# Sequential substitutions in a 71-residue minibinder against an unannotated Verrucomicrobiota protein

The target is an unannotated protein from Verrucomicrobiota, and may be one domain of it.

Target sequence: MPKPLTILRKKAKRGDQGFPRATLAYYGPDDKHATKAVLGIFQNEEDDGTILRYFSDDKDIRFKIEIQKTVLAQLQEHGVQSLIIREKIFGCPHEEGIDYPSGESCPQCPFWEGRDRFE
Starting binder sequence: QRRFRFSYKIERKGKNILVELTSKKGKTYRLRFIDGKPRLDPDAQSLLLKSEVRFKLVEDKDGKLEIILLQ

Folding the sequences together gives this model.
């Protein structure tokens, strides 16, 4: 039985197969260790999507099998045709306006202060 | 897939440039530009990833800010 990560990566390598489309992105306190995964599921181009958030603080969430299995189940449940994965950590896992004041930097993740998150 | 399907407004607040995108369904998303590069909330990031949209913020000769879609 192939590993869940292999299945996810193979689906992503197929490229654009239309909608429903999913996105998988990772966040962490620095660029080395992901603690949050965000799965977006979009039914069509104009859909604002279903956004699912997963958290882990014991090891890099990108490599947690239980998270990978949960993501696969979500892809199957929603009939996802295309998957976009960005394995590079995008930035701080905390959300502006929810976890810290709007217009400010996250006080818990100083590594990301002044850094480009959109690479 | 490459169309920019949001209305937007841009506001300069001190050192930050705040951009608010509004989808056709009325949901708003926030971006902050630091040194000309965007910092996005996770749902805004996922939305832009889904459409494979890339953009940059530019300032014209008169200091007016606008968003330019990239290929």

All structures, contacts and changes in binding reported here were computed; none was measured.

1. The first candidate combined R39Q and L47I. In the starting design, binder Arg39 on strand 4 hydrogen-bonded through its side chain to the backbone of target Trp112 and packed on target Arg117, a residue of like charge. Binder Leu47 on helix 1 packed on target Phe42 and Asp48. Under the R39Q, L47I variant, interaction with the target was predicted to be disfavoured, and the starting design remained the working design. Gln39 hydrogen-bonded to target Arg117 instead of Trp112, while Ile47 kept both of its contacts. Elsewhere, binder Asp43 gained a salt bridge with target Arg53, but binder Asp41 came close to target Glu95. That meeting of like charges may have contributed.

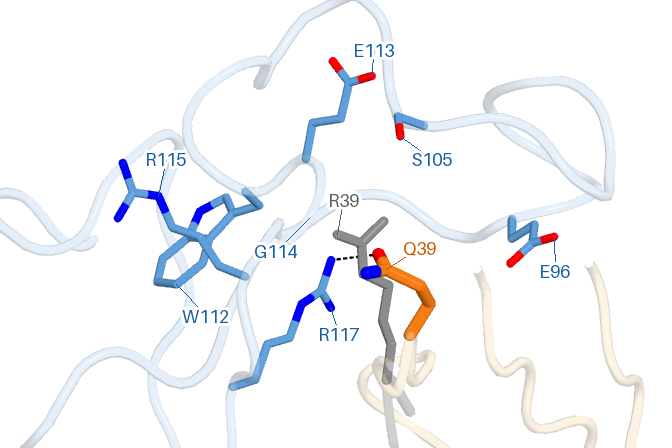
Close-up of R39Q, with the old side chain in gray, the new one in orange and target residues, including Glu96, Ser105, Trp112 and Arg117, in blue. Only one of the repeated predictions is pictured each time, with dashes for its possible hydrogen bonds; the text goes by what most predictions agree on, which may be fewer bonds.

2. Next came Y29R with E52D. Binder Tyr29 on strand 3 hydrogen-bonded to target Asp48, and binder Glu52, in the loop after helix 1, packed on target Ile84. The Y29R, E52D variant showed reduced predicted binding to the target and was not adopted. Neither new side chain could be placed reliably. Arginine's charge is opposite to that of Asp48, so charge alone does not explain the result at position 29, and the contacts offer no clear alternative.

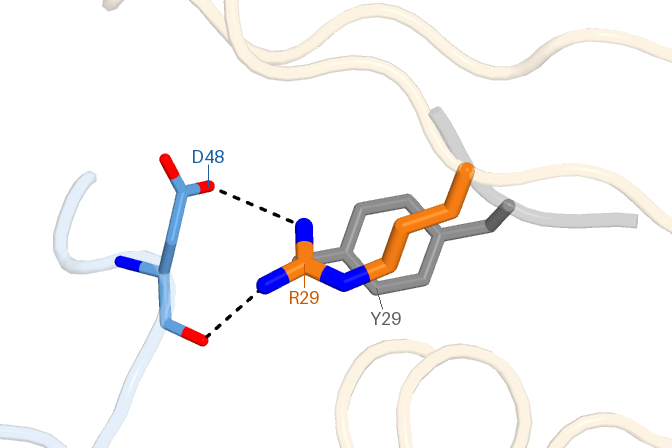
Close-up of Y29R with target Asp48.

3. This candidate carried two helix 1 substitutions, Q45S and S51T. Binder Gln45 packed on target Phe90, and binder Ser51 hydrogen-bonded to target Glu45. Helix 1 Q45S, S51T in the binder — predicted to weaken binding to the target by a large margin. The working design was kept. No dependable contacts were modelled for either residue. Serine is smaller than glutamine and probably covered Phe90 less well, but the effect of S51T could not be separated.

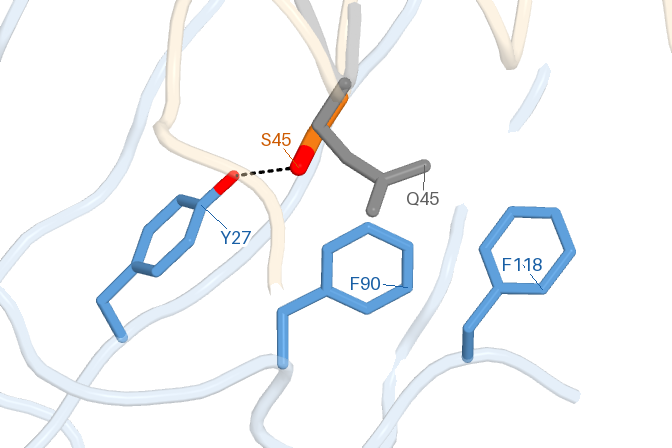
Close-up of Q45S with target Tyr27, Phe90 and Phe118.

4. Y29M and E52M were tried together, again replacing the tyrosine that hydrogen-bonded to target Asp48 and the glutamate that packed on target Ile84. Under the Y29M, E52M variant, interaction with the target was predicted to be disfavoured, so the working design did not change. The positions of both methionines were uncertain. Methionine lacks tyrosine's hydroxyl and probably could not replace the hydrogen bond to Asp48; what E52M contributed is unknown.

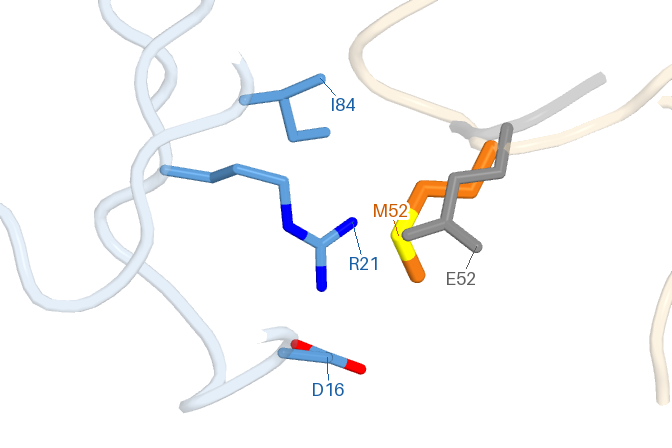
Close-up of E52M with target Asp16, Arg21 and Ile84.

5. The substitutions here were K27E on strand 3 and L40I on strand 4. Binder Lys27 packed on target Asp48, and binder Leu40 packed on target Phe118. The K27E, L40I variant showed greatly reduced predicted binding to the target and was set aside. The model gave no trustworthy placement for either side chain. Glutamate at position 27 would bring a negative charge towards Asp48, so repulsion is a likely factor, although L40I may also have played a part.

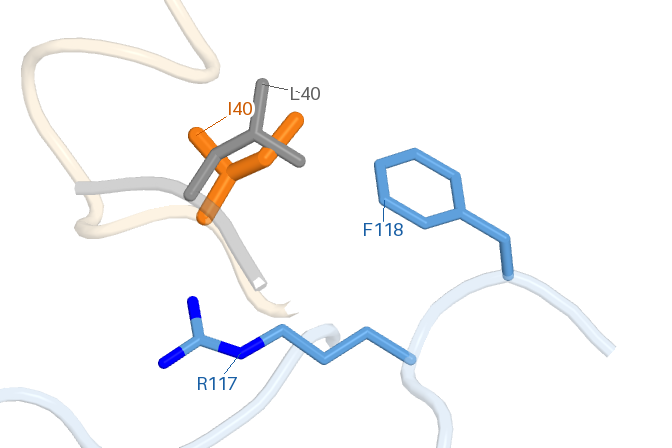
Close-up of L40I with target Arg117 and Phe118.

6. Q1Y was paired with S23N. Binder Gln1, in the N-terminal loop, had no lasting contact with the target, whereas binder Ser23 on strand 2 hydrogen-bonded to target Asp48. Loop Q1Y and strand 2 S23N in the binder — predicted to weaken binding to the target. The working design stood. Tyr1 also found no stable partner, and Asn23 preserved the hydrogen bond to Asp48. The losses lay nearby: the salt bridge between binder Lys24 and target Glu46, and the packing of binder Leu47 on target Asp48. Loss of the charge pair may account for part of the decline.

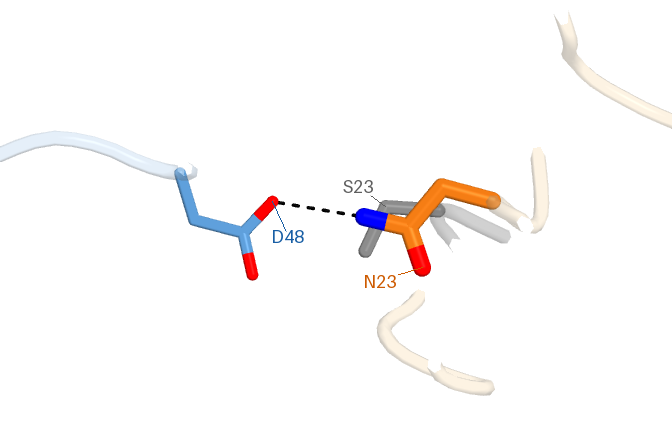
Close-up of S23N with target Asp48.

7. S23A was combined with R30P on strand 3. Binder Ser23 hydrogen-bonded to target Asp48, and the side chain of binder Arg30 hydrogen-bonded to the backbone of target Glu96. Under the S23A, R30P variant, interaction with the target was predicted to be strongly disfavoured, and the candidate was dropped. Neither replacement had a well-defined position. Alanine and proline side chains cannot form hydrogen bonds, so both original interactions were probably lost, in proportions that cannot be assigned.

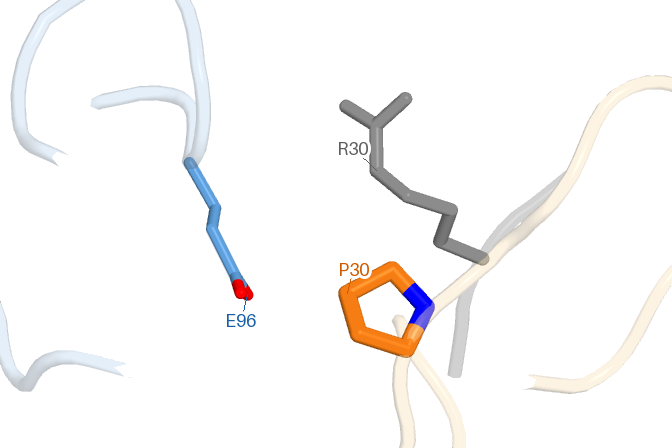
Close-up of R30P with target Glu96, the variant laid onto the earlier design's pose.

8. On helix 1, S46I was introduced with S51T. Binder Ser46 made only slight contact with target Thr23, Val38, Phe42 and Ile51, while binder Ser51 hydrogen-bonded to target Glu45. The S46I, S51T variant showed greatly reduced predicted binding to the target, leaving the working design as before. The new contacts could not be resolved. Isoleucine is much bulkier than serine and may have fitted poorly, but S51T remained an equally open explanation.

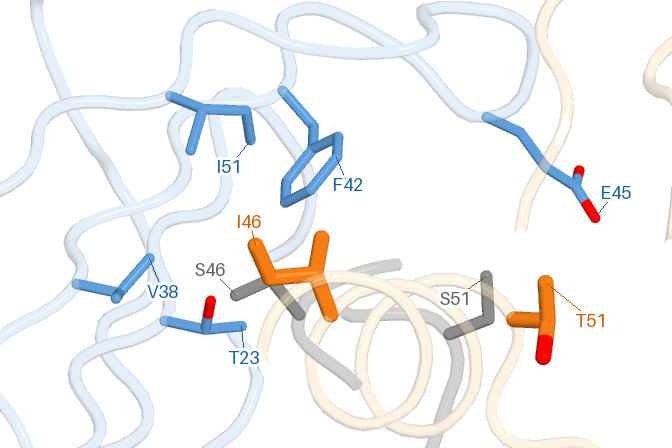
Close-up of S46I and S51T with target Thr23, Val38, Phe42, Glu45 and Ile51.

9. This candidate contained N16R on strand 2 and E52K in the loop after helix 1. Binder Asn16 lightly touched target Gly103, and binder Glu52 packed on target Ile84. Strand 2 N16R and loop E52K in the binder — predicted to strengthen binding to the target. Both substitutions were carried into the new working design. Arg16 formed a salt bridge with target Glu96 and packed on Gly103. Lys52 formed one with target Asp16 and still packed on Ile84, despite lying near target Arg21. Binder Lys50 also gained a salt bridge with target Glu45, while binder Arg5 lost its own with target Glu46 and binder Leu47 lost its packing. The added pairs of opposite charge probably helped.

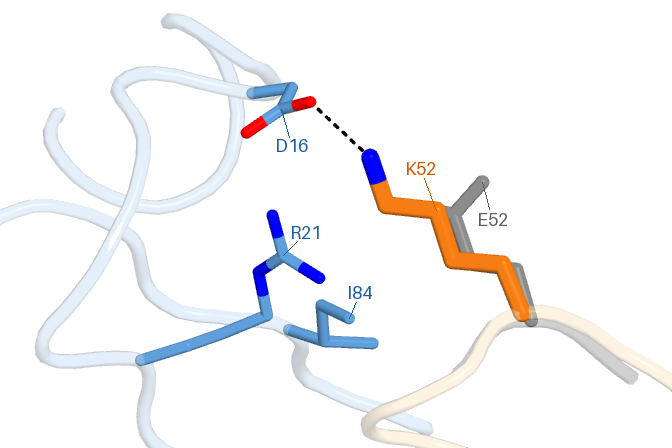
Close-up of E52K with target Asp16, Arg21 and Ile84.

10. Three substitutions followed: S23A, R39K and L47I. Binder Ser23 hydrogen-bonded to target Asp48. In the updated design, binder Arg39 hydrogen-bonded to target Tyr100 and formed a salt bridge with target Asp116, and binder Leu47 only grazed target Phe42 and Asp47. Under the S23A, R39K, L47I variant, interaction with the target was predicted to be strongly disfavoured, and none of the three was retained. Their contacts could not be modelled with confidence. Lysine keeps arginine's positive charge, so the lost hydroxyl at position 23 is a plausible contributor, though not an isolated one.

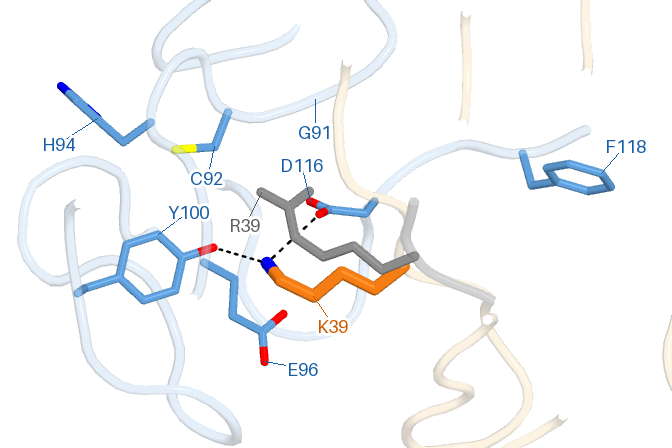
Close-up of R39K with target residues including His94, Glu96, Tyr100, Asp116 and Phe118.

11. R32I on strand 3 was tested with L40F on strand 4. Binder Arg32 packed on target Glu96 and formed a salt bridge with it; binder Leu40 packed on target Phe118. The R32I, L40F variant showed reduced predicted binding to the target and was not carried forward. Ile32 still packed on Glu96, and Phe40 packed on Phe118 while its backbone hydrogen-bonded to target Arg117. Binder Asp43 gained a salt bridge with target Arg53, but the one between binder Lys50 and target Glu45 disappeared. Uncharged isoleucine could not pair with Glu96, which probably outweighed the gains.

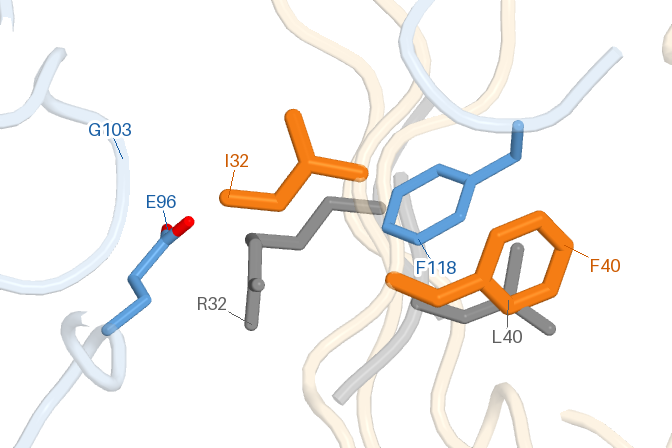
Close-up of L40F and R32I with target Glu96, Gly103 and Phe118.

12. R2K in the N-terminal loop was joined by I67L on strand 6. Binder Arg2 packed on target Glu45, and binder Ile67 had no stable contact with the target. Loop R2K and strand 6 I67L in the binder — predicted to strengthen binding to the target. Both entered the working design. Neither Lys2 nor Leu67 made a steady contact, so the modelled interface does not explain the gain.

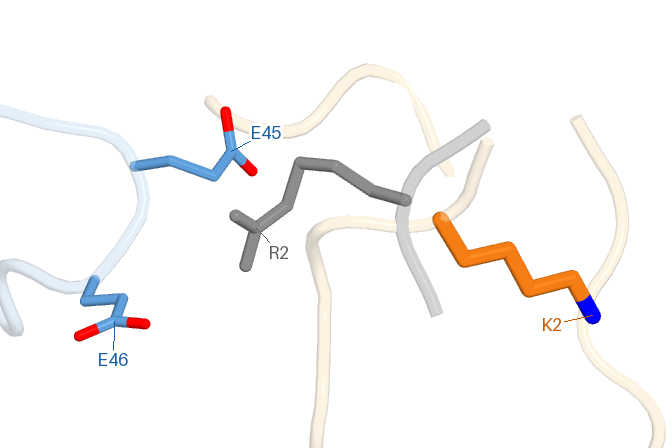
Close-up of R2K with target Glu45 and Glu46.

13. K15N was combined with R32H. Binder Lys15, in a loop, had no settled contact with the target, and binder Arg32 held its salt bridge and packing with target Glu96. Under the K15N, R32H variant, interaction with the target was predicted to be disfavoured, and the working design was retained. Asn15 remained without a partner, and His32 only brushed Glu96. Loss of the charge pair, with little packing in its place, may explain the decline.

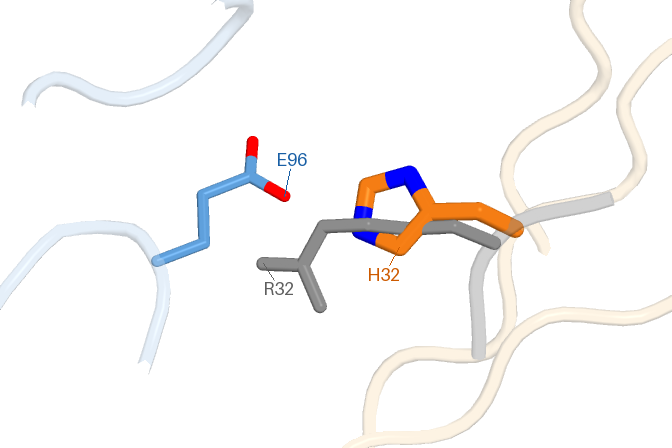
Close-up of R32H with target Glu96.

14. The next candidate combined R3M, L40P and R54N. Binder Arg3, in the N-terminal loop, lightly touched target Glu45; binder Leu40 did the same with target Phe118; and binder Arg54 on strand 5 packed on target Glu119. The R3M, L40P, R54N variant showed improved predicted binding to the target, and all three substitutions were carried forward. Met3 and Pro40 had no stable contacts, and Asn54 only skimmed Glu119. Binder Arg5 gained packing on target Glu46, but binder Tyr29 and Pro42 lost some of theirs. These changes do not account for the improvement.

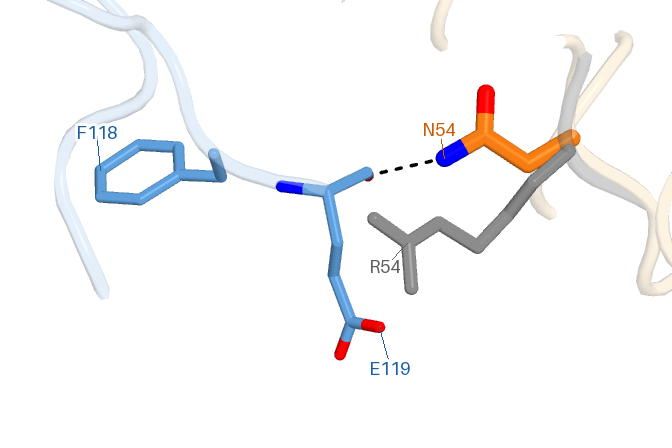
Close-up of R54N with target Phe118 and Glu119.

15. F4E, P42R and K52D were introduced together. Binder Phe4, in the N-terminal loop, slightly touched target Glu45. Binder Pro42 on helix 1 packed on target Tyr27 and Glu95, and binder Lys52 packed on target Ile84 and formed a salt bridge with target Asp16. Loop F4E and K52D with helix 1 P42R in the binder — predicted to weaken binding to the target by a large margin. The working design was unchanged. No firm contacts were modelled for the three replacements. Acidic side chains at positions 4 and 52 would face acidic Glu45 and Asp16, so repulsion is a likely factor; the share due to P42R is unknown.

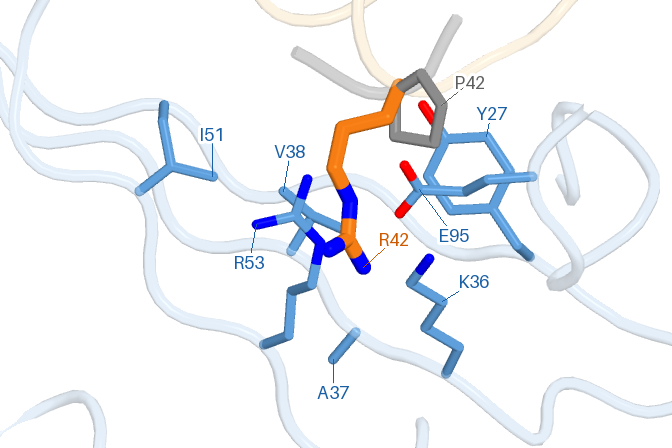
Close-up of P42R with target residues including Tyr27, Val38, Arg53 and Glu95, the variant laid onto the earlier design's pose.

16. K25M in a loop accompanied L49G on helix 1. Binder Lys25 lightly touched target Asp48, whereas binder Leu49 packed on target Thr23, Arg86 and Phe90. Under the K25M, L49G variant, interaction with the target was predicted to be strongly disfavoured, and the candidate was rejected. Neither site could be modelled reliably. Glycine has no side chain with which to replace leucine's packing, a probable cause, though K25M was not tested separately.

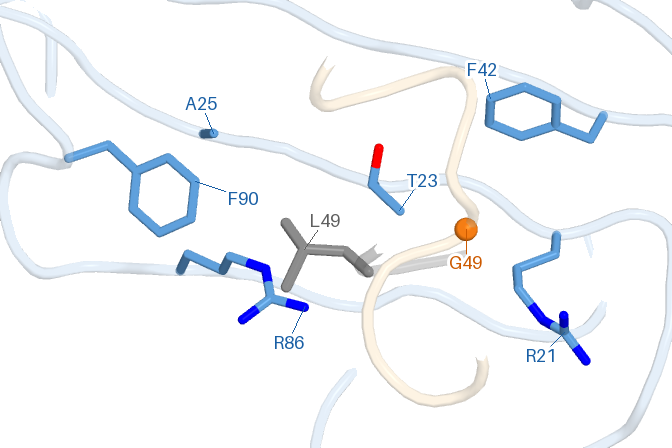
Close-up of L49G with target residues including Thr23, Phe42, Arg86 and Phe90.

17. R32H was paired with Q45L. Binder Arg32 packed on target Glu96 and formed a salt bridge with it, and binder Gln45 packed on target Phe90. The R32H, Q45L variant showed improved predicted binding to the target, and both substitutions were adopted. His32 packed on Glu96 without the salt bridge, while Leu45 packed on target Tyr27, Phe90 and Phe118. Binder Arg16 added packing on Glu96 and a side-chain hydrogen bond to the backbone of target Glu104. Apolar leucine suits this aromatic group and probably contributed.

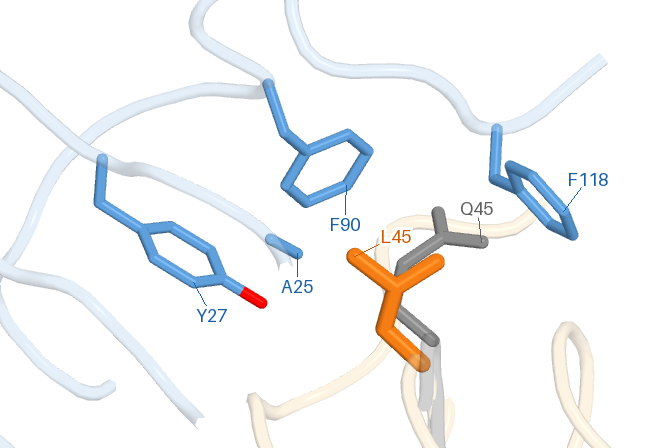
Close-up of Q45L with target Ala25, Tyr27, Phe90 and Phe118.

The working design at this point was the best overall, with predicted binding far better than that of the starting design. It carried R2K, R3M, N16R, R32H, L40P, Q45L, E52K, R54N and I67L.

Final binder sequence: QKMFRFSYKIERKGKRILVELTSKKGKTYRLHFIDGKPRPDPDALSLLLKSKVNFKLVEDKDGKLELILLQ

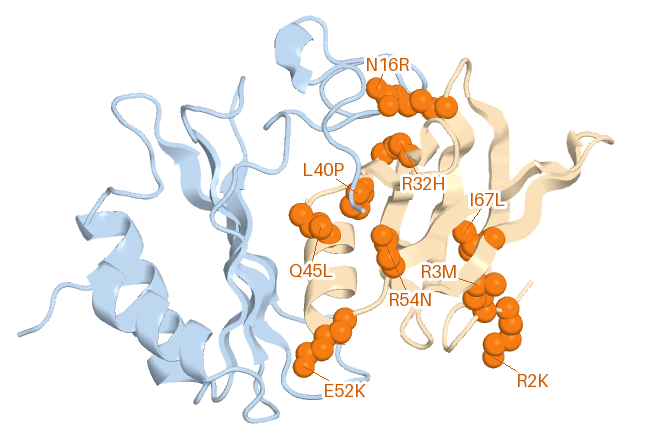
The whole final complex, with the target in pale blue, the binder in pale orange and the side chains that differ from the start as orange spheres.

Taken together, the predictions favor a binder that places apolar side chains against the target's aromatic group and positive or hydrogen-bonding side chains against its acidic residues. Leucines at binder positions 45 and 49 cover target Tyr27, Phe90 and Phe118 between them, and Pro42 packs beside them on Tyr27. Serine at 45, glycine at 49 and arginine at 42 all appeared in candidates with much weaker predicted binding, though never alone.

Around the acidic residues, Arg16 pairs with target Glu96, Lys50 with Glu45, Lys52 with Asp16 and Arg39 with Asp116. Ser23 and Tyr29 supply hydrogen bonds to Asp48, and Arg30 supplies one to the backbone of Glu96. The predictions advise against placing acids at positions 4, 27 and 52 in the final design, and against removing the hydroxyl at 23, with the caution that each was tested only in combination.

Two positions resist a simple rule. At 32, histidine accompanied one loss and one gain, so its value seems to depend on the surrounding residues. At 40, isoleucine and phenylalanine appeared in weaker candidates and proline in a stronger one, always with other substitutions. The gains that included R2K, I67L, R3M and R54N likewise lack a clear explanation in the contacts and are best treated as specific to this design.